Designing a minibinder against adenosylcobinamide kinase

The target was adenosylcobinamide kinase from Berryella wangjianweii.

Target sequence: MIAFVTGGAASGKSMLAERIAASHPGPRVYLATMRAEGAEALARIERHRLQRVHAHFTLVERPCGVDDAALPADAAQGCVLLEDLGNLVANEMFPADGPPRDADETADTVTRQVVALERRCALLVVVSPEAGAGTVEPGSPTEAYLRALGTCACRVAARATEAHLCVAGASICLKGAPR

Starting binder sequence: MEELIEELWEKYKELIEDYEENGYDFGDEEIVEKVREDIRELVEEFAKENDVPEELQDDFLSAVMFFFNFWLEERNR

The predicted pose of the binder on its target:
């Protein structure tokens, strides 16, 4: 099953996603897609904060290729909290060792990874940032990123059994039961 | 805040229902873009009427636009 949670920065989306994951009776994995290498000191500080706040989660750091993440042996009966879809899209679109992928290829790659990851746990909670609402330069890398993210978000939400939209600390249930 | 977001949601649903009642084809890119423009105007006017801070206007627009895009995907499946 997939639970999809989307919203802007400071919208409450991470808190809601953590509540959904915590309501699941099995083991819990926090699957972090942020690259540690780009801001190593800040990433280490954030990693230590996550470990302290999320004592009931096993932290797994996997920036891309999340379908191949090394999960605990009992993860199949538990919950994986993927945080977040935006970092995953960016990491797959802009690989360190190759040319950028286009938006359609990126969206297909990320969608396949999320579908495969869903099969490796009882509940997959997917956190997504906003796909953007402002003016973006046509043809820019930012436009391509936002298009790929929006496509992934809609595909994941369509596959999900529940979907929630967080705005300014409030949430709207788009699909499934209110939380 | 929840009541404010629910009010915006109801206005969005009325907008979509009006398009549906008039028989517009949501497979037509020109119609879809017209609806997107109307959503932008709806959110802008709603934010002015309710003194929504500028930093939240983009969040409100992104939320309504996500729902419209999701609704389109479900409809066109």
């Amino acid at each position: 099953m997939i639970a999809f949670v989307t919203g802007g920065a400071a919208s409450g989306k991470s808190m809601l996603a953590e509540r959904i994951a915590a309501s699941h009776p099995g083991p819990r994995v926090y699957l972090a897609t942020m690259r540690a290498e780009g801001a190593e000191a800040l990433a280490r500080i954030e990693r230590h904060r996550l470990q302290r706040v999320h004592a009931h989660f096993t932290l797994v750091e996997r920036p891309c290729g999340v379908d191949d993440a090394a999960l605990p042996a009992d993860a199949a009966q538990g919950c994986v909290l993927l945080e977040d879809l935006g970092n995953l899209v960016a990491n797959e679109m802009f690989p360190a060792d190759g040319p950028p992928r286009d938006a359609d290829e990126t969206a297909d790659t990320v969608t396949r990874q999320v579908v495969a990851l869903e099969r490796r746990c009882a509940l997959l909670v997917v956190v997504s940032p906003e796909a953007g609402a402002g003016t973006v330069e046509p043809g820019s890398p930012t436009e391509a990123y936002l298009r790929a993210l929006g496509t992934c978000a809609c595909r994941v939400a369509a596959r999900a059994t529940e979907a929630h939209l967080c705005v300014a600390g409030a949430s709207i249930c788009l699909k499934g039961a209110p939380r | 805040m929840e009541e404010l977001i629910e009010e915006l949601w109801e206005k969005y649903k009325e907008l979509i229902e009006d398009y549906e009642e008039n028989g517009y084809d949501f497979g037509d890119e020109e119609i879809v873009e017209k609806v997107r423009e109307d959503i932008r105007e709806l959110v802008e006017e709603f934010a002015k009427e309710n003194d929504v801070p500028e930093e939240l206007q983009d969040d409100f627009l992104s939320a309504v636009m996500f729902f419209f895009n999701f609704w389109l995907e479900e409809r066109n499946r």

All structures and effects on binding described here were predicted by computer, and none was measured in a laboratory.

1. The first round made the substitutions D59L and E74R in binder helix 3. D59 had lain near the like-charged target E130, and E74 had grazed target A158. Computed binding went down sharply, so the starting design remained the baseline. The variant could not be placed reliably on the target, leaving no contacts to explain the loss.

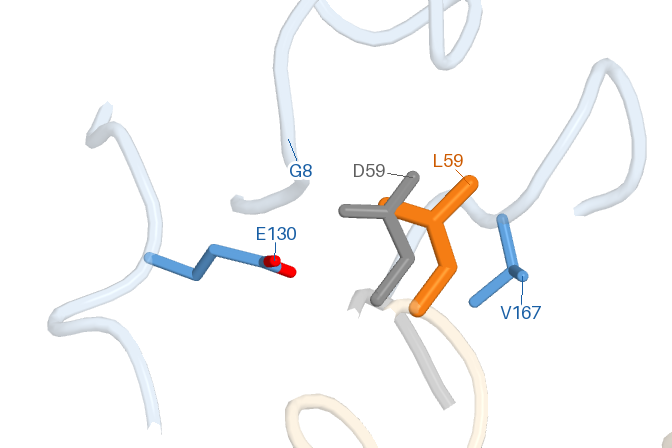
D59L is shown with target G8, E130 and V167, with the old side chain gray, the new one orange and target residues blue. The close-ups each come from a single predicted structure, whose polar contacts are dashed; the text counts only contacts that most of the models share.

2. E2Q and Y12F altered helix 1, where E2 had brushed target A170 and Y12 had made no lasting target contact. The pair was predicted to be beneficial and became the baseline. Q2 rested against target A170 and hydrogen-bonded to the backbone of target S171, while F12 stayed out of the interface. The amide's bond to this strand was a plausible cause, although neither substitution was tested alone.

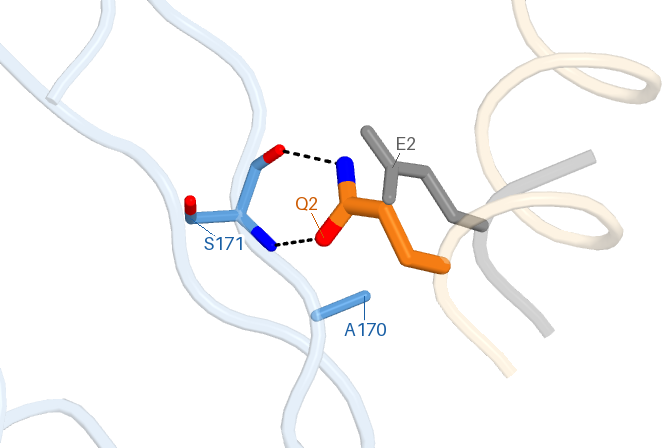
E2Q is shown beside target A170 and S171.

3. N69L replaced a helix 3 asparagine that had no persistent partner on the target. The modelled interaction got stronger, and the substitution was kept. L69 settled against target G150 and C154, and binder F66 gained contact with target A131 and C154. Leucine probably suited this spot because it could cover the shallow, nonpolar surface formed by small residues on the target helix.

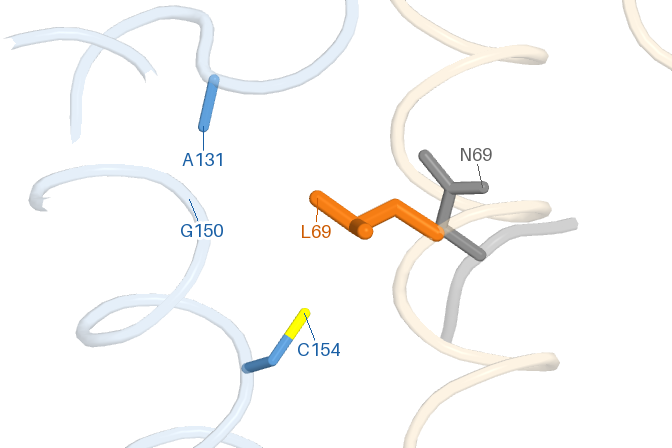
N69L is shown with target A131, G150 and C154.

4. L69M changed the leucine lying against target G150 and C154, and R77M changed the binder's last residue, which had skimmed target A158. Together they were predicted to be strongly deleterious and were discarded. M69 touched only target C154, M77 had no stable contact, and binder F66 lost target A131 and C154. Flexible methionine may have fitted the patch less snugly than branched leucine, though R77M could have contributed.

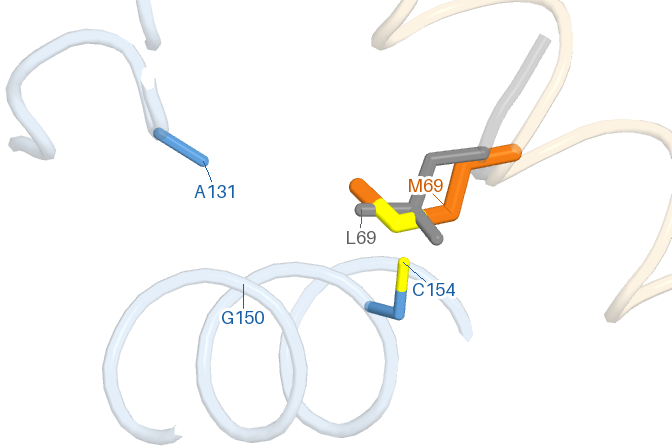
L69M appears alongside target A131, G150 and C154.

5. The next round combined Q2W with A63D. Q2 had contacted target A170 and bonded to the S171 backbone, while A63 had sat against target L165 and V167. The modelled interaction got much weaker, and the baseline stood. No dependable bound arrangement emerged, so the cause was uncertain. Burying a charge against hydrophobic residues and losing the glutamine's hydrogen bond were both possible costs.

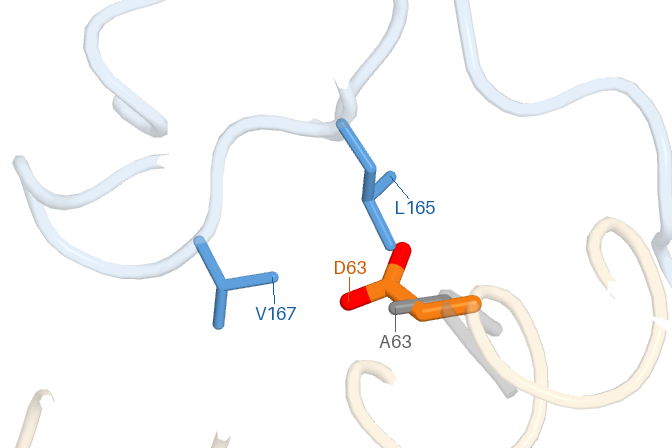
A63D is shown with target L165 and V167.

6. L69N put asparagine back opposite target G150 and C154, while E74W replaced a glutamate in marginal contact with target A158. Computed binding went down steeply, and neither was kept. W74 lay against target A158, but N69 scarcely reached target C154. Binder F66 lost target A131 and C154, and binder F70 lost target L174. The result agreed with round 3 on the value of leucine, although the tryptophan's share was unknown.

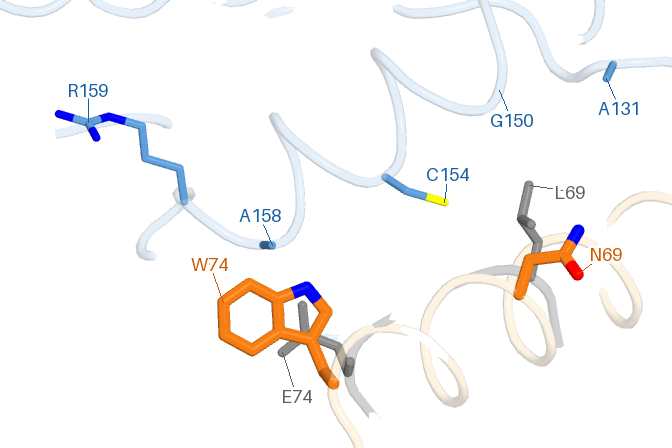
L69N and E74W are shown with target A131, G150, C154, A158 and R159.

7. A63V enlarged the alanine facing target L165 and V167, and R77L replaced the arginine at the edge of target A158. The combination was predicted to be deleterious and was dropped. V63 kept the alanine's partners, L77 found no steady partner, and binder F66 added target L165. These contacts did not explain the decline, though valine's branched side chain generally suits a helix less well than alanine's methyl group.

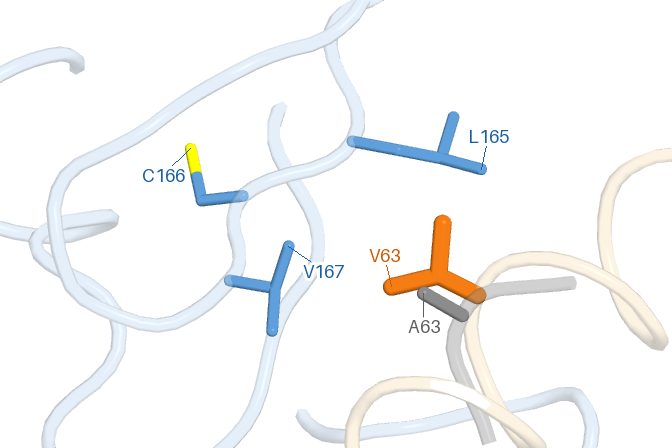
A63V is shown beside target L165, C166 and V167.

8. W9Y and D59R came next. W9 had leaned on target I172, and D59 still faced the negative charge of target E130. Computed binding went up, and both entered the baseline. R59 formed a salt bridge with target E130, Y9 reached target L174 as well as I172, and binder S62 gained a hydrogen bond to the backbone of target G132. Turning repulsion into attraction may have helped, as may the tyrosine's fit, but their effects were not separated.

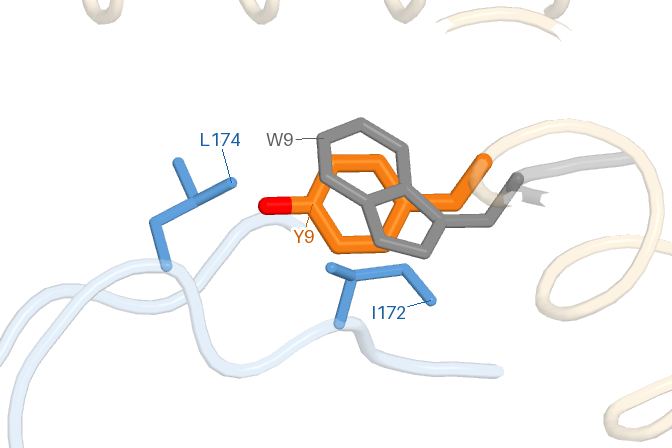
W9Y is shown with target I172 and L174.

9. In helix 1, I5P replaced a residue touching target V167, A170 and I172, and Y9F replaced one touching target I172 and L174. The modelled interaction became far weaker, and the pair was rejected. P5 lost target I172, and F9 exchanged target L174 for L165. The hydrogen bonds from binder Q2 and S62 to the target backbone also vanished. Proline, which lacks a backbone NH, probably disturbed the helix, although loss of the tyrosine hydroxyl may also have mattered.

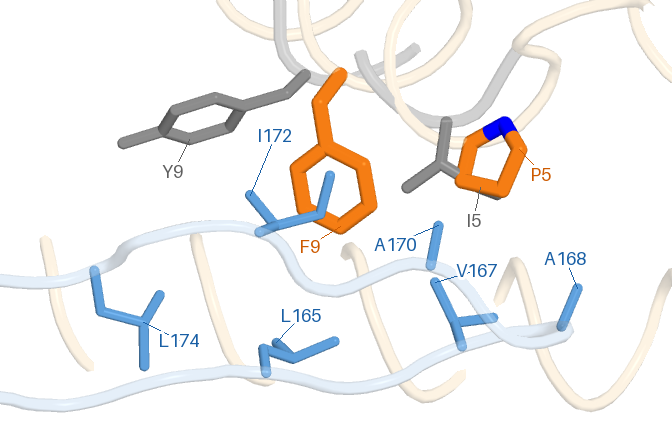
I5P and Y9F are shown with target L165, V167, A168, A170, I172 and L174.

10. I5L reshaped the side chain lying on target V167, A170 and I172, while S62G removed one that touched target E130 and bonded to the G132 backbone. The round was predicted to be neutral, leaving the baseline unchanged. L5 added target S171 and binder M1 reached target A170, but G62 only brushed target G132. A gain in helix 1 may have offset a loss in helix 3, or neither change mattered much.

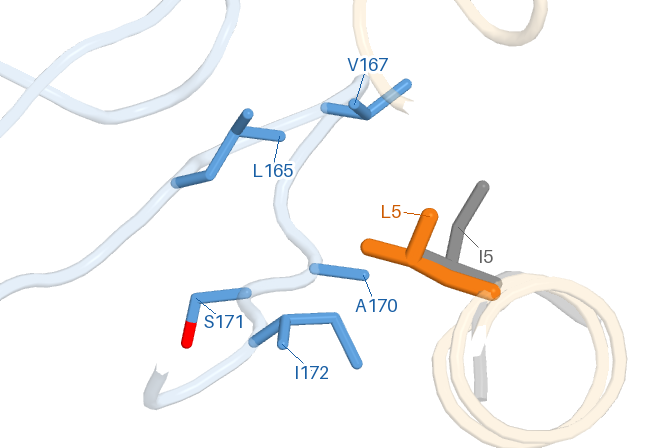
I5L is shown among target L165, V167, A170, S171 and I172.

11. R59E reversed the charge paired with target E130, and F67L replaced a ring contacting target L165, I172 and L174. Computed binding stayed about level, and neither was adopted. L67 retained only target L165. E59 sat near the like charge of target E130, but touched target V167 and hydrogen-bonded to the A168 backbone. These new contacts may have compensated, which suggested that the salt bridge was not essential.

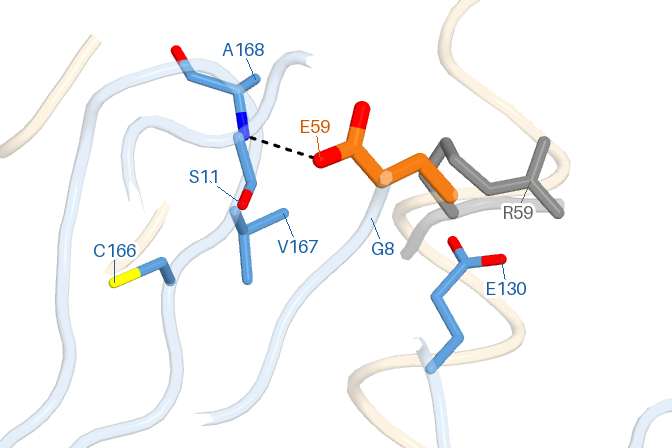
R59E is shown with nearby target residues, including E130, V167 and A168.

12. I5L was tried again, now with E73Y. I5 had contacted target V167, A170 and I172, and E73 had contacted target C154. The modelled interaction grew stronger, and this design became the baseline. L5 again added target S171, while Y73 spread across target C154, R155 and A158. A broad ring covering the target helix was the likelier source of the gain, since I5L had been part of a neutral round, though S62G could have masked a benefit there.

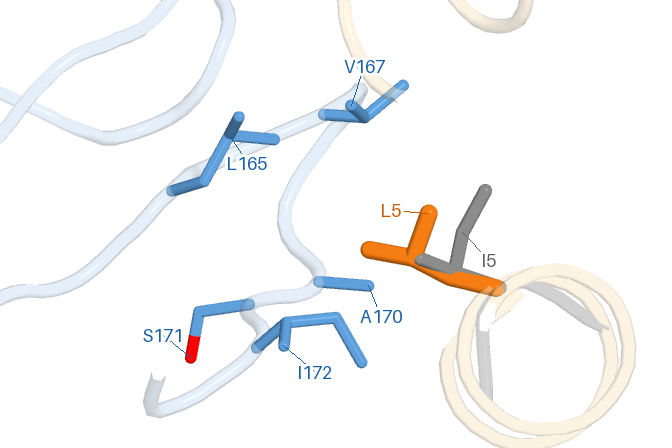
I5L appears with target L165, V167, A170, S171 and I172.

13. L5M and Y73Q revisited the same positions, where L5 had touched target V167, A170, S171 and I172, and Y73 had covered target C154, R155 and A158. Computed binding went down markedly, so leucine and tyrosine stayed. M5 lost target S171, Q73 lost target R155, and binder S62, F66 and L69 also shed contacts. The more flexible side chains may have seated both helices less firmly.

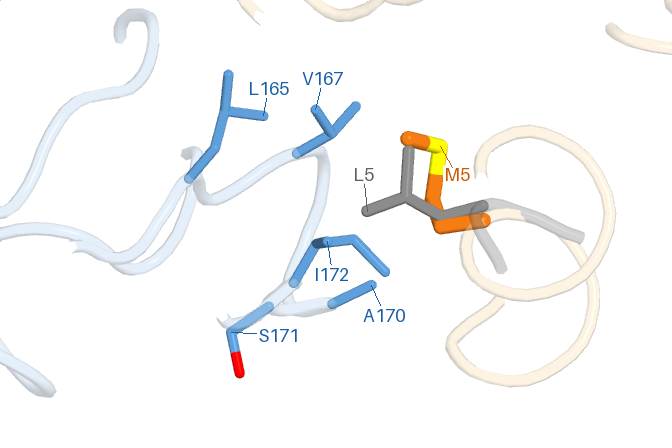
L5M is shown with target L165, V167, A170, S171 and I172.

14. A63I and M65T changed helix 3 residues that had rested on target L165 and G132, respectively. They were predicted to be highly deleterious and were set aside. I63 touched target L165 and V167, while T65 only grazed target A133. Despite new contacts elsewhere, binder R59 and S62 no longer lay against target E130, and binder F60 left target V167. Extra bulk at position 63 may have pushed the helix away, although M65T clouded that reading.

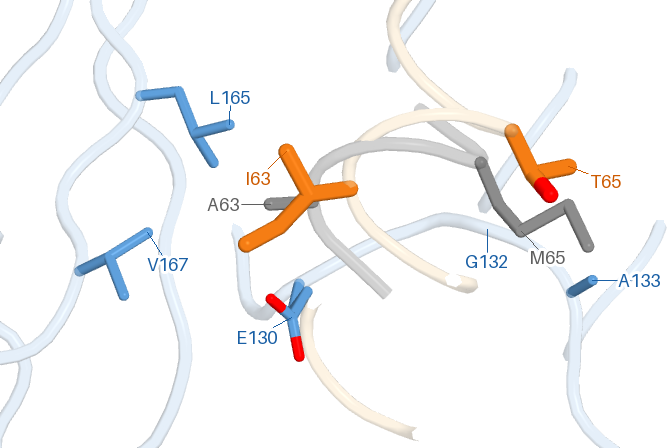
A63I and M65T are shown with target E130, G132, A133, L165 and V167.

15. Y9L and F67I exchanged aromatic side chains for aliphatic ones. Both old residues had touched target I172 and L174, and F67 had also touched target L165. The modelled interaction was about as strong as before, and the baseline was retained. L9 kept target I172, and I67 kept target L165 and L174. Between them they still covered the same hydrophobic residues, which apparently did not require rings.

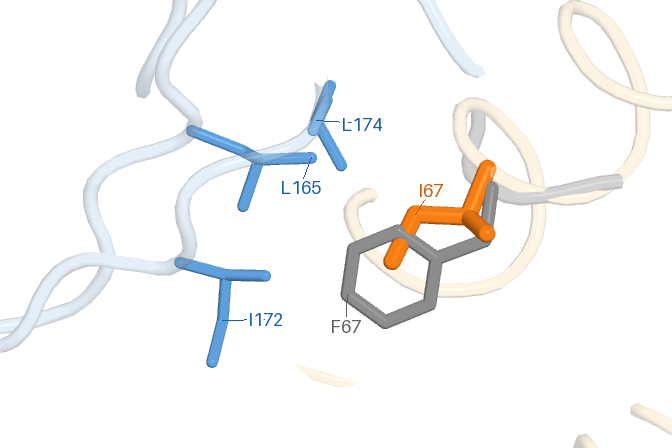
F67I is shown beside target L165, I172 and L174.

16. F60M, made alone, replaced a phenylalanine lying against target V167. It was predicted to be neutral and was not carried forward. M60 made no consistent contact with the target, suggesting that the ring had contributed little, perhaps because binder L5 also covered target V167.

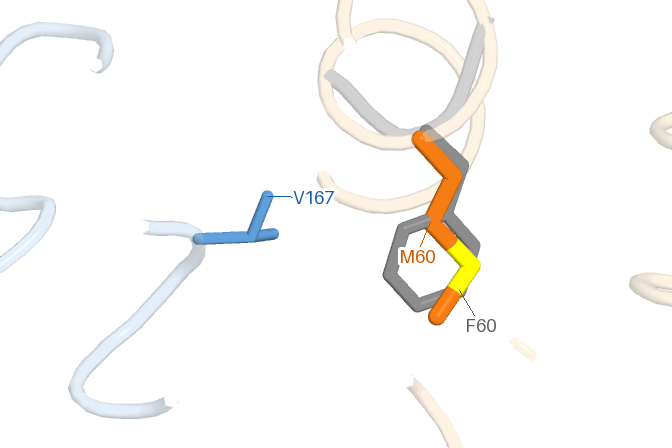
F60M is shown with target V167.

17. F60L altered the same neighbour of target V167, and W71F changed a residue with no regular target contact. Computed binding hardly moved, and the baseline stood. L60 made only glancing contact with target V167, and F71 stayed out of the interface. As in round 16, position 60 seemed to tolerate a smaller hydrophobic side chain.

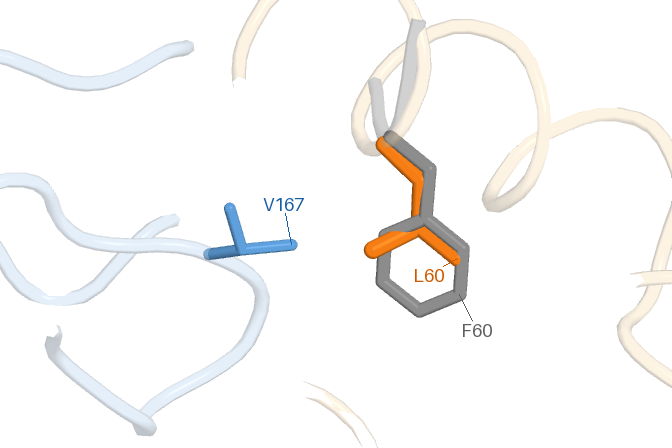
F60L appears next to target V167.

18. E74Q removed the charge from a residue in faint contact with target A158. The modelled interaction was essentially unchanged, and glutamate was kept. Q74 had no lasting target contact, consistent with a peripheral position whose negative charge mattered little.

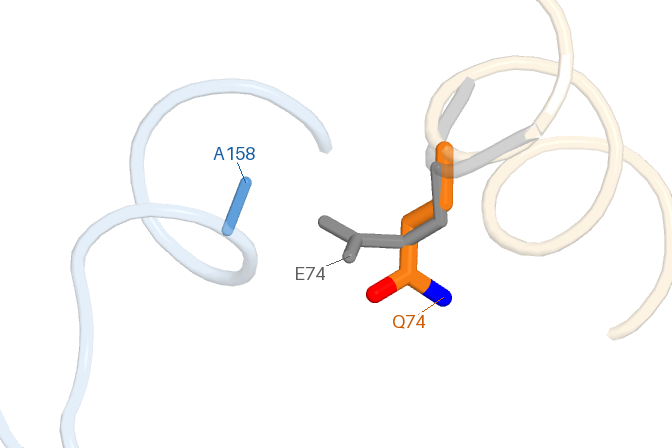
E74Q is shown with target A158.

The best design was the baseline established in round 12, carrying E2Q, I5L, W9Y, Y12F, D59R, N69L and E73Y. Its computed binding was far stronger than that of the starting design, and its interface was predicted with confidence.

Final binder sequence: MQELLEELYEKFKELIEDYEENGYDFGDEEIVEKVREDIRELVEEFAKENDVPEELQDRFLSAVMFFFLFWLYERNR

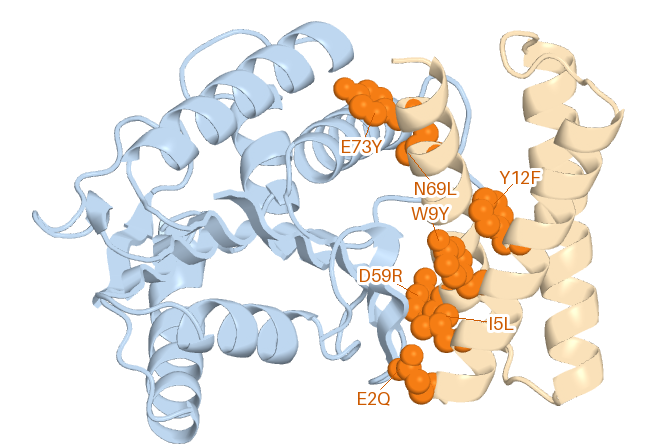
The final complex is shown with the target pale blue, the binder pale orange and the side chains that differ from the start as orange spheres.

Overall, the predictions favored a largely hydrophobic binder face spanning the target's strands and an adjacent helix. Binder F66 lay against target F4, T6, A131, A153, L165 and L174, and binder F70 against target C154, A157, A158 and L174, though neither ring was ever varied. Along the target helix, the predictions favored leucine at binder position 69, the only gain traced to a single substitution, and tyrosine at 73. Along the strands, they favored leucine or isoleucine at binder position 5, a small alanine at 63, and aromatic or aliphatic side chains at 9 and 67. The preferred polar contacts were glutamine at binder position 2, bonding to the target S171 backbone, and arginine at 59, pairing with target E130, although that salt bridge appeared replaceable. Binder position 60 accepted other hydrophobic residues.

The changes to avoid, all inferred from paired substitutions, were larger or charged residues at binder position 63, proline in helix 1, methionine or asparagine at 69, and methionine at 5 combined with glutamine at 73.